# Residue replacements in a minibinder against HrpV

The target is HrpV, a type III secretion protein from Pseudomonas.

Target sequence: MSARNTDKAQFYAEVVAGRPAIWEIAAGVAFCTRRECLDWGLALQVDWHSLGPSQLGDALERRFDDPERYNDYFLFLDSRRDFVVWHCLPGELDTAALDEISAHQLQLMGLEHLGEGLARH

Starting binder sequence: SIDDAIEDVKKAISILKEIIEGVEKFLERKKKEGLKVSEKDKYFAKMLLVNGIEFVLEKIEELIEKLQ

Predicted structure:
């Protein structure tokens, strides 16, 4: 609840520190940390009500058409019916790695415009 | 309302269709390239399909409850 209005810098600091964090970047769209298959990772989550036409299908196509870029990104529908783009976090994590991972997650979902708005001071 | 429940079923079915088509395109590409599907890709494809089916069933059950 309190993490929903965290700005980018606060969210990154929590993630680098290895603490659970959530950052809502638009209605129904959030970055969060979550464990999958025993690995800690960064997720971009989209509530199923917020999915646009073809958004999910286009994300899958992008993931599979460019494996050199997206091989380590995993797309799934979770038990709460959020559509999730997940990537494991490396042992030595810095803000540059988070920028790259989050940008790829936004690219997969066709939400690049949200990344540009969030980078502004 | 019953109309809202019908729309939820339609949305869940649309999502499942997108999942099925995405997985089919992926498998067809692997076949064309003569490549095996990785265990992680199998796991996530399975979870997409299973959860998509469960989502449709959930919305159908909600619709049935409103018809009673």

Nothing here is measured in the lab: the structures and the effects of all replacements are computed predictions.

## Mutant 1: D8E and N51Y

The D8E/N51Y variant is predicted to lower affinity, so the starting design remains the current lead. In the binder's first helix, position 8 rests on target W48 as either acid. In the second helix, N51 hydrogen-bonds to the backbone of target L77, whereas tyrosine lies across L77, D78 and S79 without that bond. Losing a short amide suited to the backbone is a plausible cost, though neither replacement is tested alone.

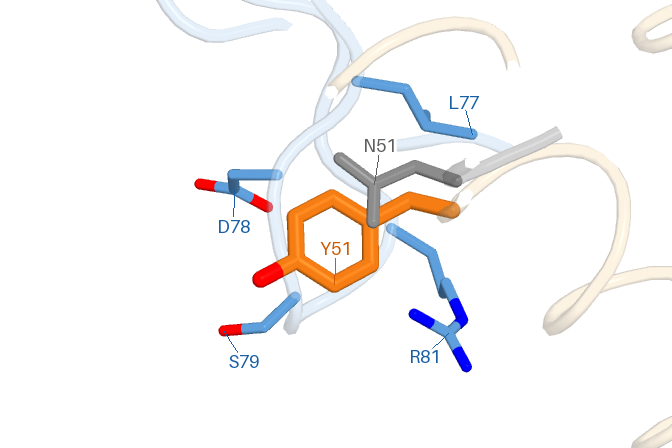
N51Y beside target L77, D78, S79 and R81, with the old side chain gray, the new one orange and the target's residues blue. Dashes in these pictures mark polar contacts in a single prediction; a bond that most other predictions lack is treated as absent in the text.

## Mutant 2: E18I and K40V

With E18I and K40V in place, the binder is expected to hold the target more loosely, and both are dropped. Binder E18 hydrogen-bonds to the target backbone at L56 and G57. Isoleucine touches target P53 and L56, but its side chain cannot make such bonds. Valine at 40 keeps lysine's contact with target F74, so suspicion falls on position 18, without clearing K40V.

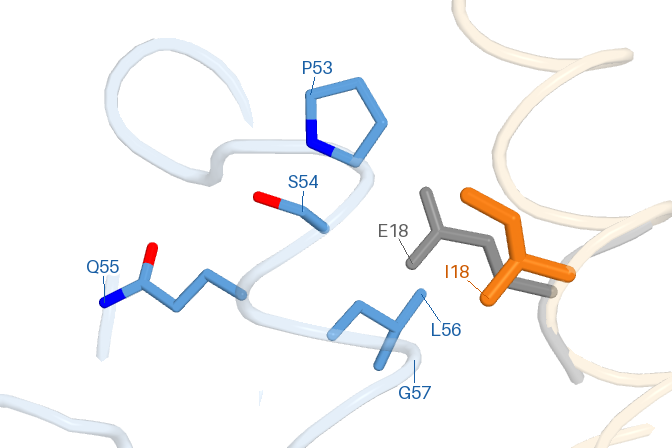
E18I beside the target stretch from P53 to G57.

## Mutant 3: L48I

The L48I variant's modelled engagement with the target fades, and leucine stays. Binder L48 sits against L75 and F76 on a target strand. Isoleucine meets target L60 instead, and binder F44 comes away from target F74. The two side chains are the same size, which suggests that branching next to the backbone fits this spot poorly.

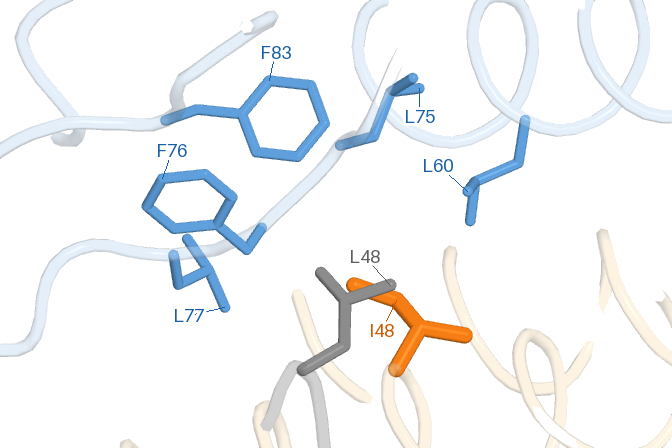
L48I among target L60, L75, F76, L77 and F83.

## Mutant 4: I15N

The I15N replacement spares predicted affinity without improving it, so the current lead stands. Binder I15 touches target L51, while asparagine touches L56. Nearby, binder E18 loses its packing and backbone hydrogen bond at target L56, and farther off, binder F44 gains target C37. Position 15 apparently need not be hydrophobic.

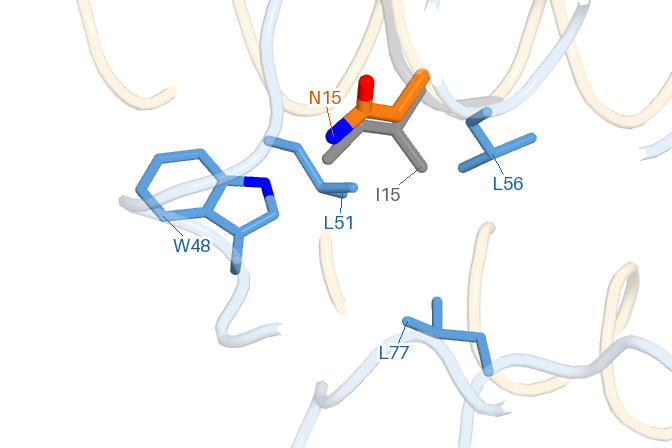
I15N with target W48, L51, L56 and L77.

## Mutant 5: K25R and F55R

The K25R/F55R variant is computed to preserve affinity and is not carried forward. Binder K25 only grazes target E61, but arginine forms a salt bridge with it and leans on target F64, which binder F26 leaves. At 55, arginine keeps the ring's contacts with target W48 and R81, loses L77, and puts a positive charge beside that of R81. A gain and a penalty may cancel, or both may be small.

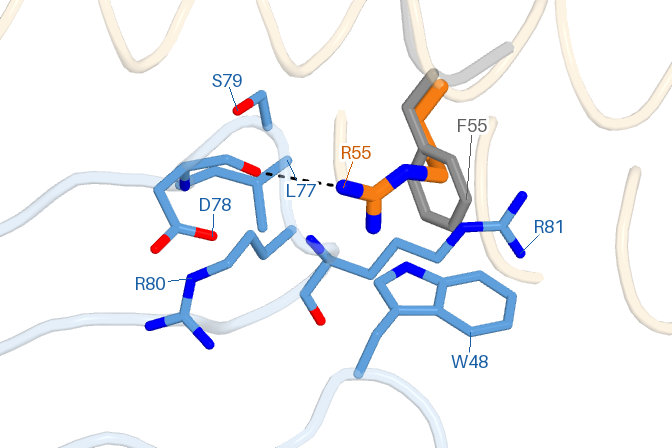
F55R beside target W48 and the stretch from L77 to R81.

## Mutant 6: D8N and R29K

Carrying D8N and R29K, the binder is predicted to bind as before, and the current lead is unchanged. Asparagine at 8 lies against target W48 as aspartate does, so the charge there seems dispensable. Lysine at 29 gives up arginine's packing against target D65 but keeps the salt bridge, as suits an exchange between positive side chains.

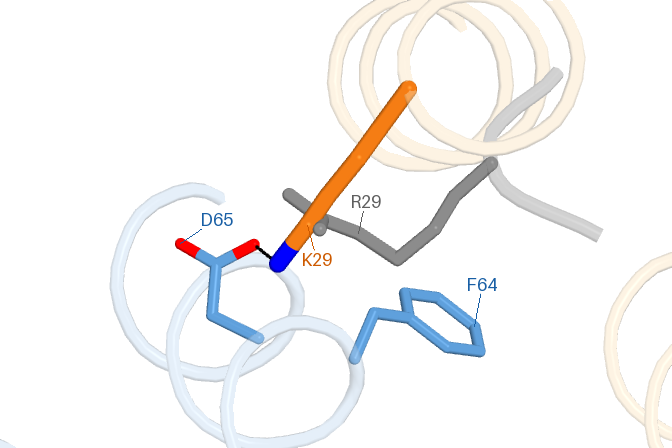
R29K next to target F64 and D65.

## Mutant 7: K11Y

The K11Y variant's predicted engagement remains steady, and lysine is retained. Binder K11 runs along target W48 and hydrogen-bonds to the backbone of L51; tyrosine keeps only the W48 contact. Other contacts shuffle, with binder D8 leaving target W48 and binder I15 moving from target L51 to L56. The lysine's backbone bond does not appear essential.

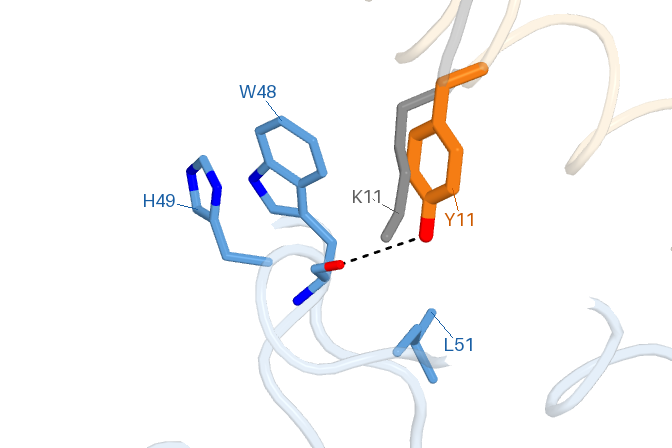
K11Y with target W48, H49 and L51.

## Mutant 8: F55Y

The F55Y replacement leaves computed affinity about where it is and is not kept. Tyrosine preserves phenylalanine's packing against target W48 and R81, adds a hydrogen bond to W48 and loses contact with L77. The new bond brings no clear benefit, perhaps because it only replaces one that the hydroxyl would make with water.

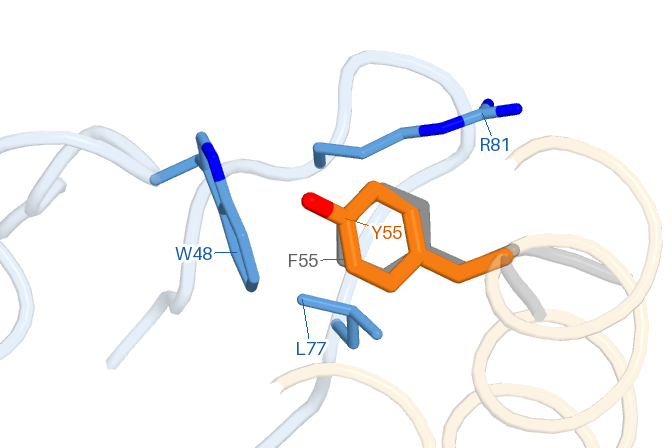
F55Y with target W48, L77 and R81.

## Mutant 9: I19W and R29K

The I19W/R29K variant is modelled as lowering affinity and is set aside. Binder I19 touches target L56, and tryptophan reaches L60 as well, while binder E18 loses its bond to the L56 backbone. Lysine at 29 now trades the salt bridge with target D65 for packing and a backbone hydrogen bond at F64. Since R29K is tolerated in mutant 6, the bulky indole is the likelier culprit, although the lysine's different contacts leave doubt.

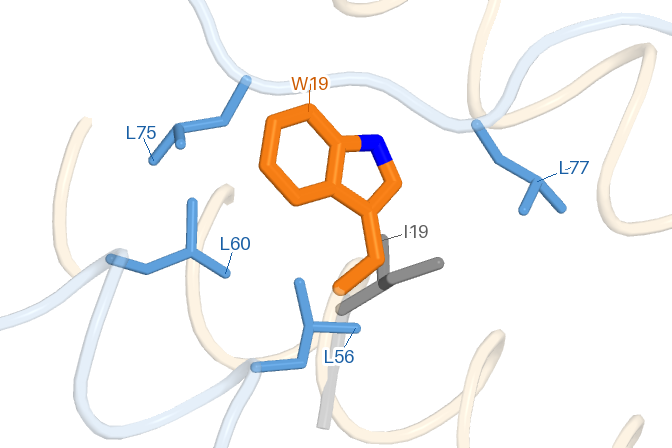
I19W among target L56, L60, L75 and L77.

## Mutant 10: K11Q and K25T

Once K11Q and K25T are introduced, binding is predicted to loosen, so both lysines stay. Glutamine at 11 still lies on target W48, but bonds to the backbone there instead of at L51. Threonine at 25 loses lysine's glancing contact with target E61. These modest changes do not readily explain the result or single out either replacement.

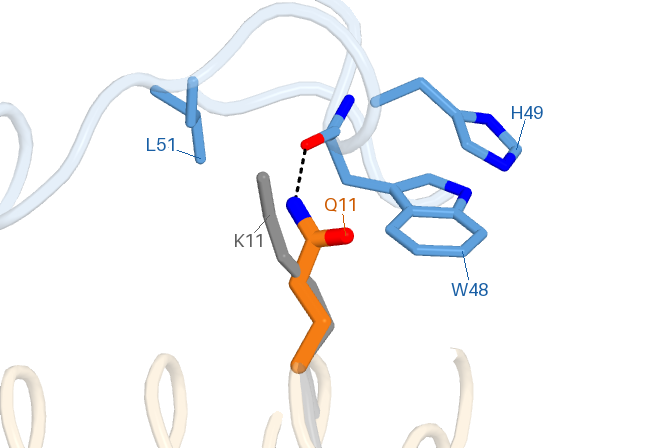
K11Q beside target W48, H49 and L51.

## Mutant 11: M47K and K66A

The M47K/K66A variant's predicted engagement strengthens, and it becomes the current lead. Binder M47, in the second helix, hardly reaches target L77. Lysine forms a salt bridge with target E36 and lies against F76, using both its charged tip and its hydrocarbon stem. Binder F44 also gains target C37 and binder N51 gains target D78, while binder R29 stops packing against target D65. Position 66 makes no lasting target contact before or after, so M47K is the more plausible source of the gain, though it is not isolated.

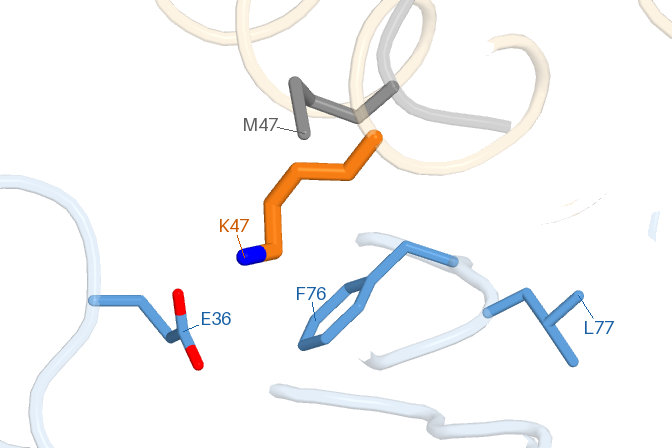
M47K with target E36, F76 and L77.

## Mutant 12: I19L

The I19L replacement severely compromises predicted affinity relative to the new lead and is rejected. Isoleucine rests on target L56, whereas leucine merely brushes L56, L60 and F83. Binder I15 shifts from target L51 to L56, and binder F44 loses target C37. So large an effect from an isomer suggests that position 19 depends on shape as well as hydrophobicity, which also fits the tryptophan result.

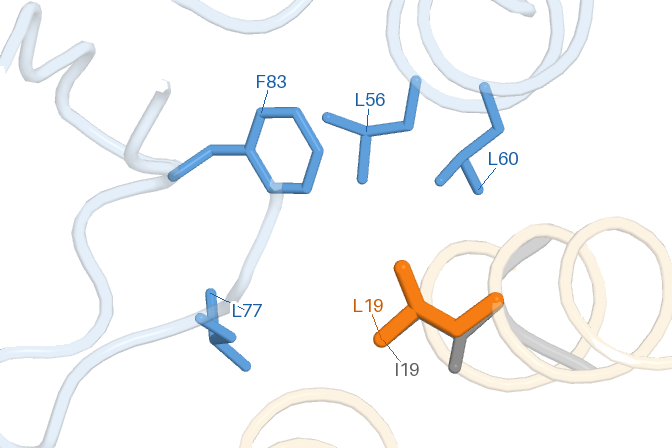
I19L among target L56, L60, L77 and F83.

## Mutant 13: K40N

The K40N variant is predicted to lower affinity sharply, and the current lead stands. In that lead, binder K40 forms a salt bridge with target D39 and lies against F74. The shorter, neutral asparagine loses the bridge and scarcely meets F74, while binder Y43 and F44 both leave target C37. Length and positive charge probably secure this end of the second helix, so K40V may well share the blame in mutant 2.

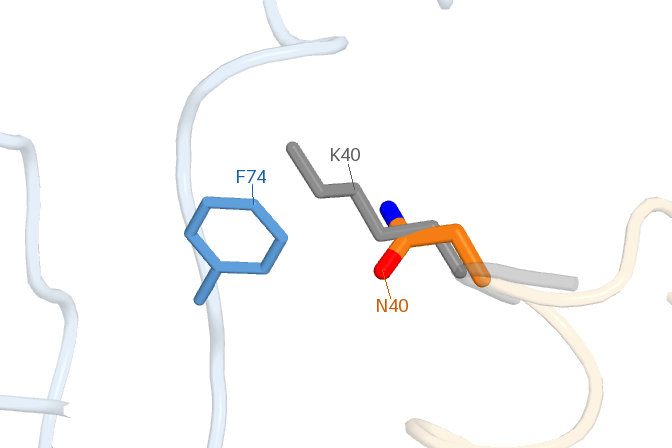
K40N near target F74, with the old binder laid onto the new pose.

## Mutant 14: E18L

With E18L in place, the binder is expected to bind far more loosely, so the replacement is discarded. Leucine still touches target L56, but loses S54 and the backbone hydrogen bonds to L56 and G57. The binder's neighbouring I15 and I19 also come off target L51 and L56, respectively. Together with mutant 2, this argues that the target backbone here needs a polar partner.

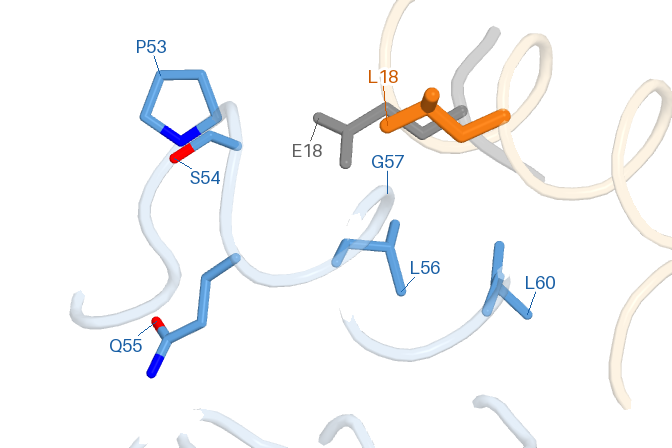
E18L beside target P53 through G57 and L60.

## Mutant 15: F44Y

The F44Y variant's computed engagement weakens, and phenylalanine stays. Binder F44 nestles among target E36, C37, F74, F76 and W86, of which tyrosine keeps only F74 and F76. The salt bridge from binder K40 to target D39 also goes. The site probably has little room for an added hydroxyl, unlike the surroundings of binder position 55.

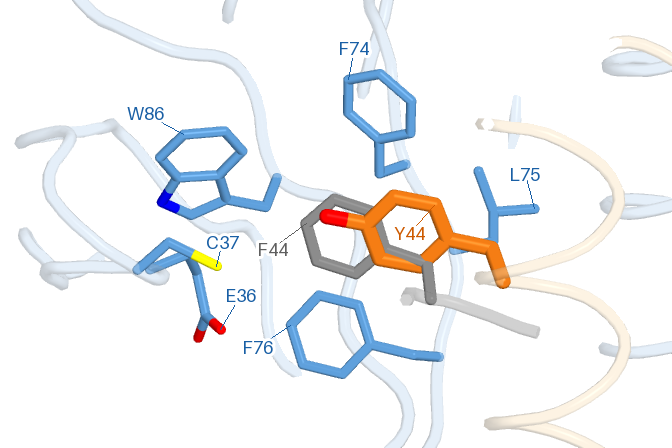
F44Y among target E36, C37, F74, L75, F76 and W86.

## Mutant 16: K11S and L48M

The K11S and L48M replacements together spare predicted affinity, and neither is carried forward. Serine at 11 still touches target W48 but lacks the bonds that lysine makes in the current lead to the backbone of W48, H49 and L51. Methionine at 48 keeps target F76 and exchanges L75 for L60. Its flexible chain may be tolerated because it still reaches F76, which isoleucine does not.

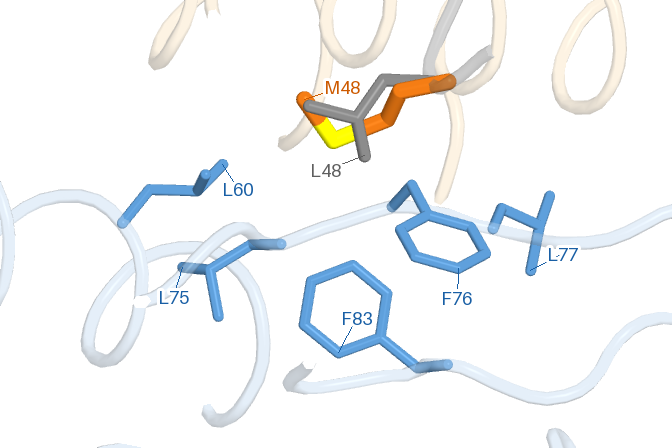
L48M among target L60, L75, F76, L77 and F83.

## Mutant 17: D8G and Y43L

The D8G/Y43L variant is computed to reduce affinity and is dropped. Leucine at 43 keeps tyrosine's contact with target C37 but cannot hydrogen-bond to E36. Glycine at 8 loses target W48, a contact that mutants 7 and 8 shed without evident harm. The missing E36 bond, glycine's tendency to destabilize helices, or both could be responsible.

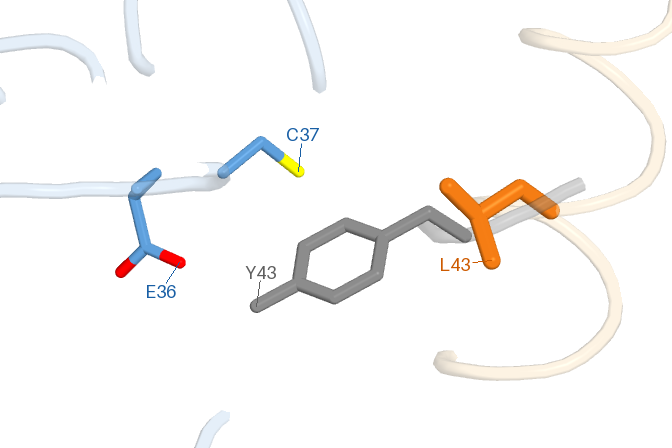
Y43L next to target E36 and C37.

## Mutant 18: I19L and N51L

Carrying I19L and N51L, the binder is predicted to hold the target much more loosely, and the current lead is unchanged. Leucine at 19 meets target F83 instead of L56. Leucine at 51 keeps asparagine's packing against target L77 and D78 but loses the hydrogen bond to the L77 backbone. I19L alone already carries a large penalty, so the share of N51L is unknown.

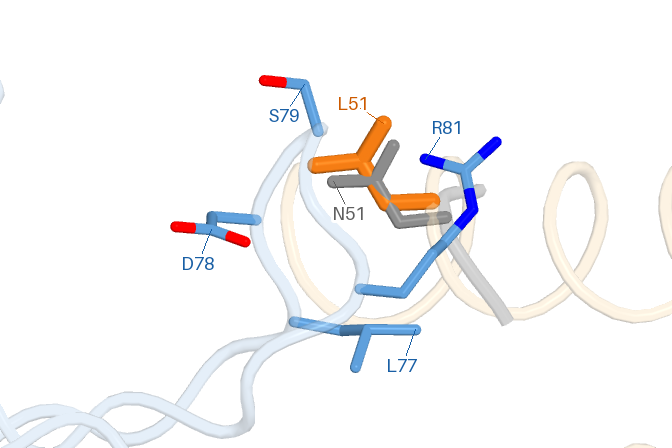
N51L with target L77, D78, S79 and R81.

## Mutant 19: E18Q

The E18Q variant's modelled engagement intensifies, making it the current lead. Glutamate hydrogen-bonds to the target backbone at L56 and G57. Glutamine bonds at P53 and G57, and packs against G57 as well as S54 and L56. An amide can donate hydrogen bonds as well as accept them, so it probably complements a run of backbone carbonyl and NH groups better than a carboxylate does. The gain comes despite the loss of a salt bridge between binder K25 and target E61.

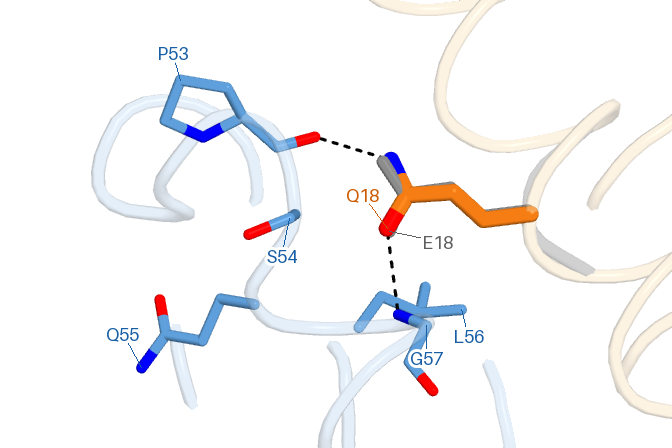
E18Q beside the target stretch from P53 to G57.

## The final design

Mutant 19 is the best design overall. It carries E18Q, M47K and K66A, is predicted to bind far better than the starting design, and has a confidently modelled interface.

Final binder sequence: SIDDAIEDVKKAISILKQIIEGVEKFLERKKKEGLKVSEKDKYFAKKLLVNGIEFVLEKIEELIEALQ

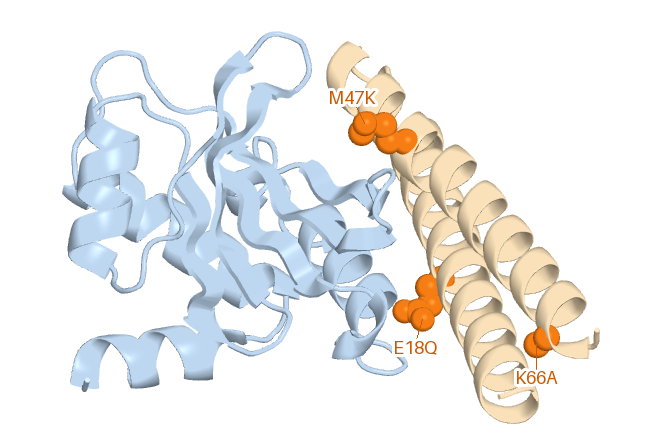
The whole final complex, with the target pale blue, the binder pale orange and the side chains of E18Q, M47K and K66A as orange spheres.

## What HrpV wants from a binder

On the binder's first helix, the predictions favor a polar side chain at 18 that can bond to the target backbone between P53 and G57, with glutamine ahead of glutamate. Beside it, they favor isoleucine at 19, seated on target L56.

On the second helix, they favor close-fitting hydrophobic residues flanked by polar ones. Binder F44 and L48 cover the target strand from F74 to F76, and K40 pairs with target D39. Paired replacements give less direct support to lysine at 47 and tyrosine at 43, both facing target E36, and to asparagine at 51 on the target L77 backbone.

Binder positions 11, 15 and 55, around target W48 and L51, are more forgiving. Asparagine at 8, lysine at 29 and methionine at 48 can also be tolerated, although each is seen only alongside another replacement.

The predictions argue against aliphatic residues at 18, a short neutral side chain at 40 and a hydroxyl on the ring at 44. They also warn against treating leucine and isoleucine as interchangeable, since the modelled interface prefers isoleucine at 19 and leucine at 48.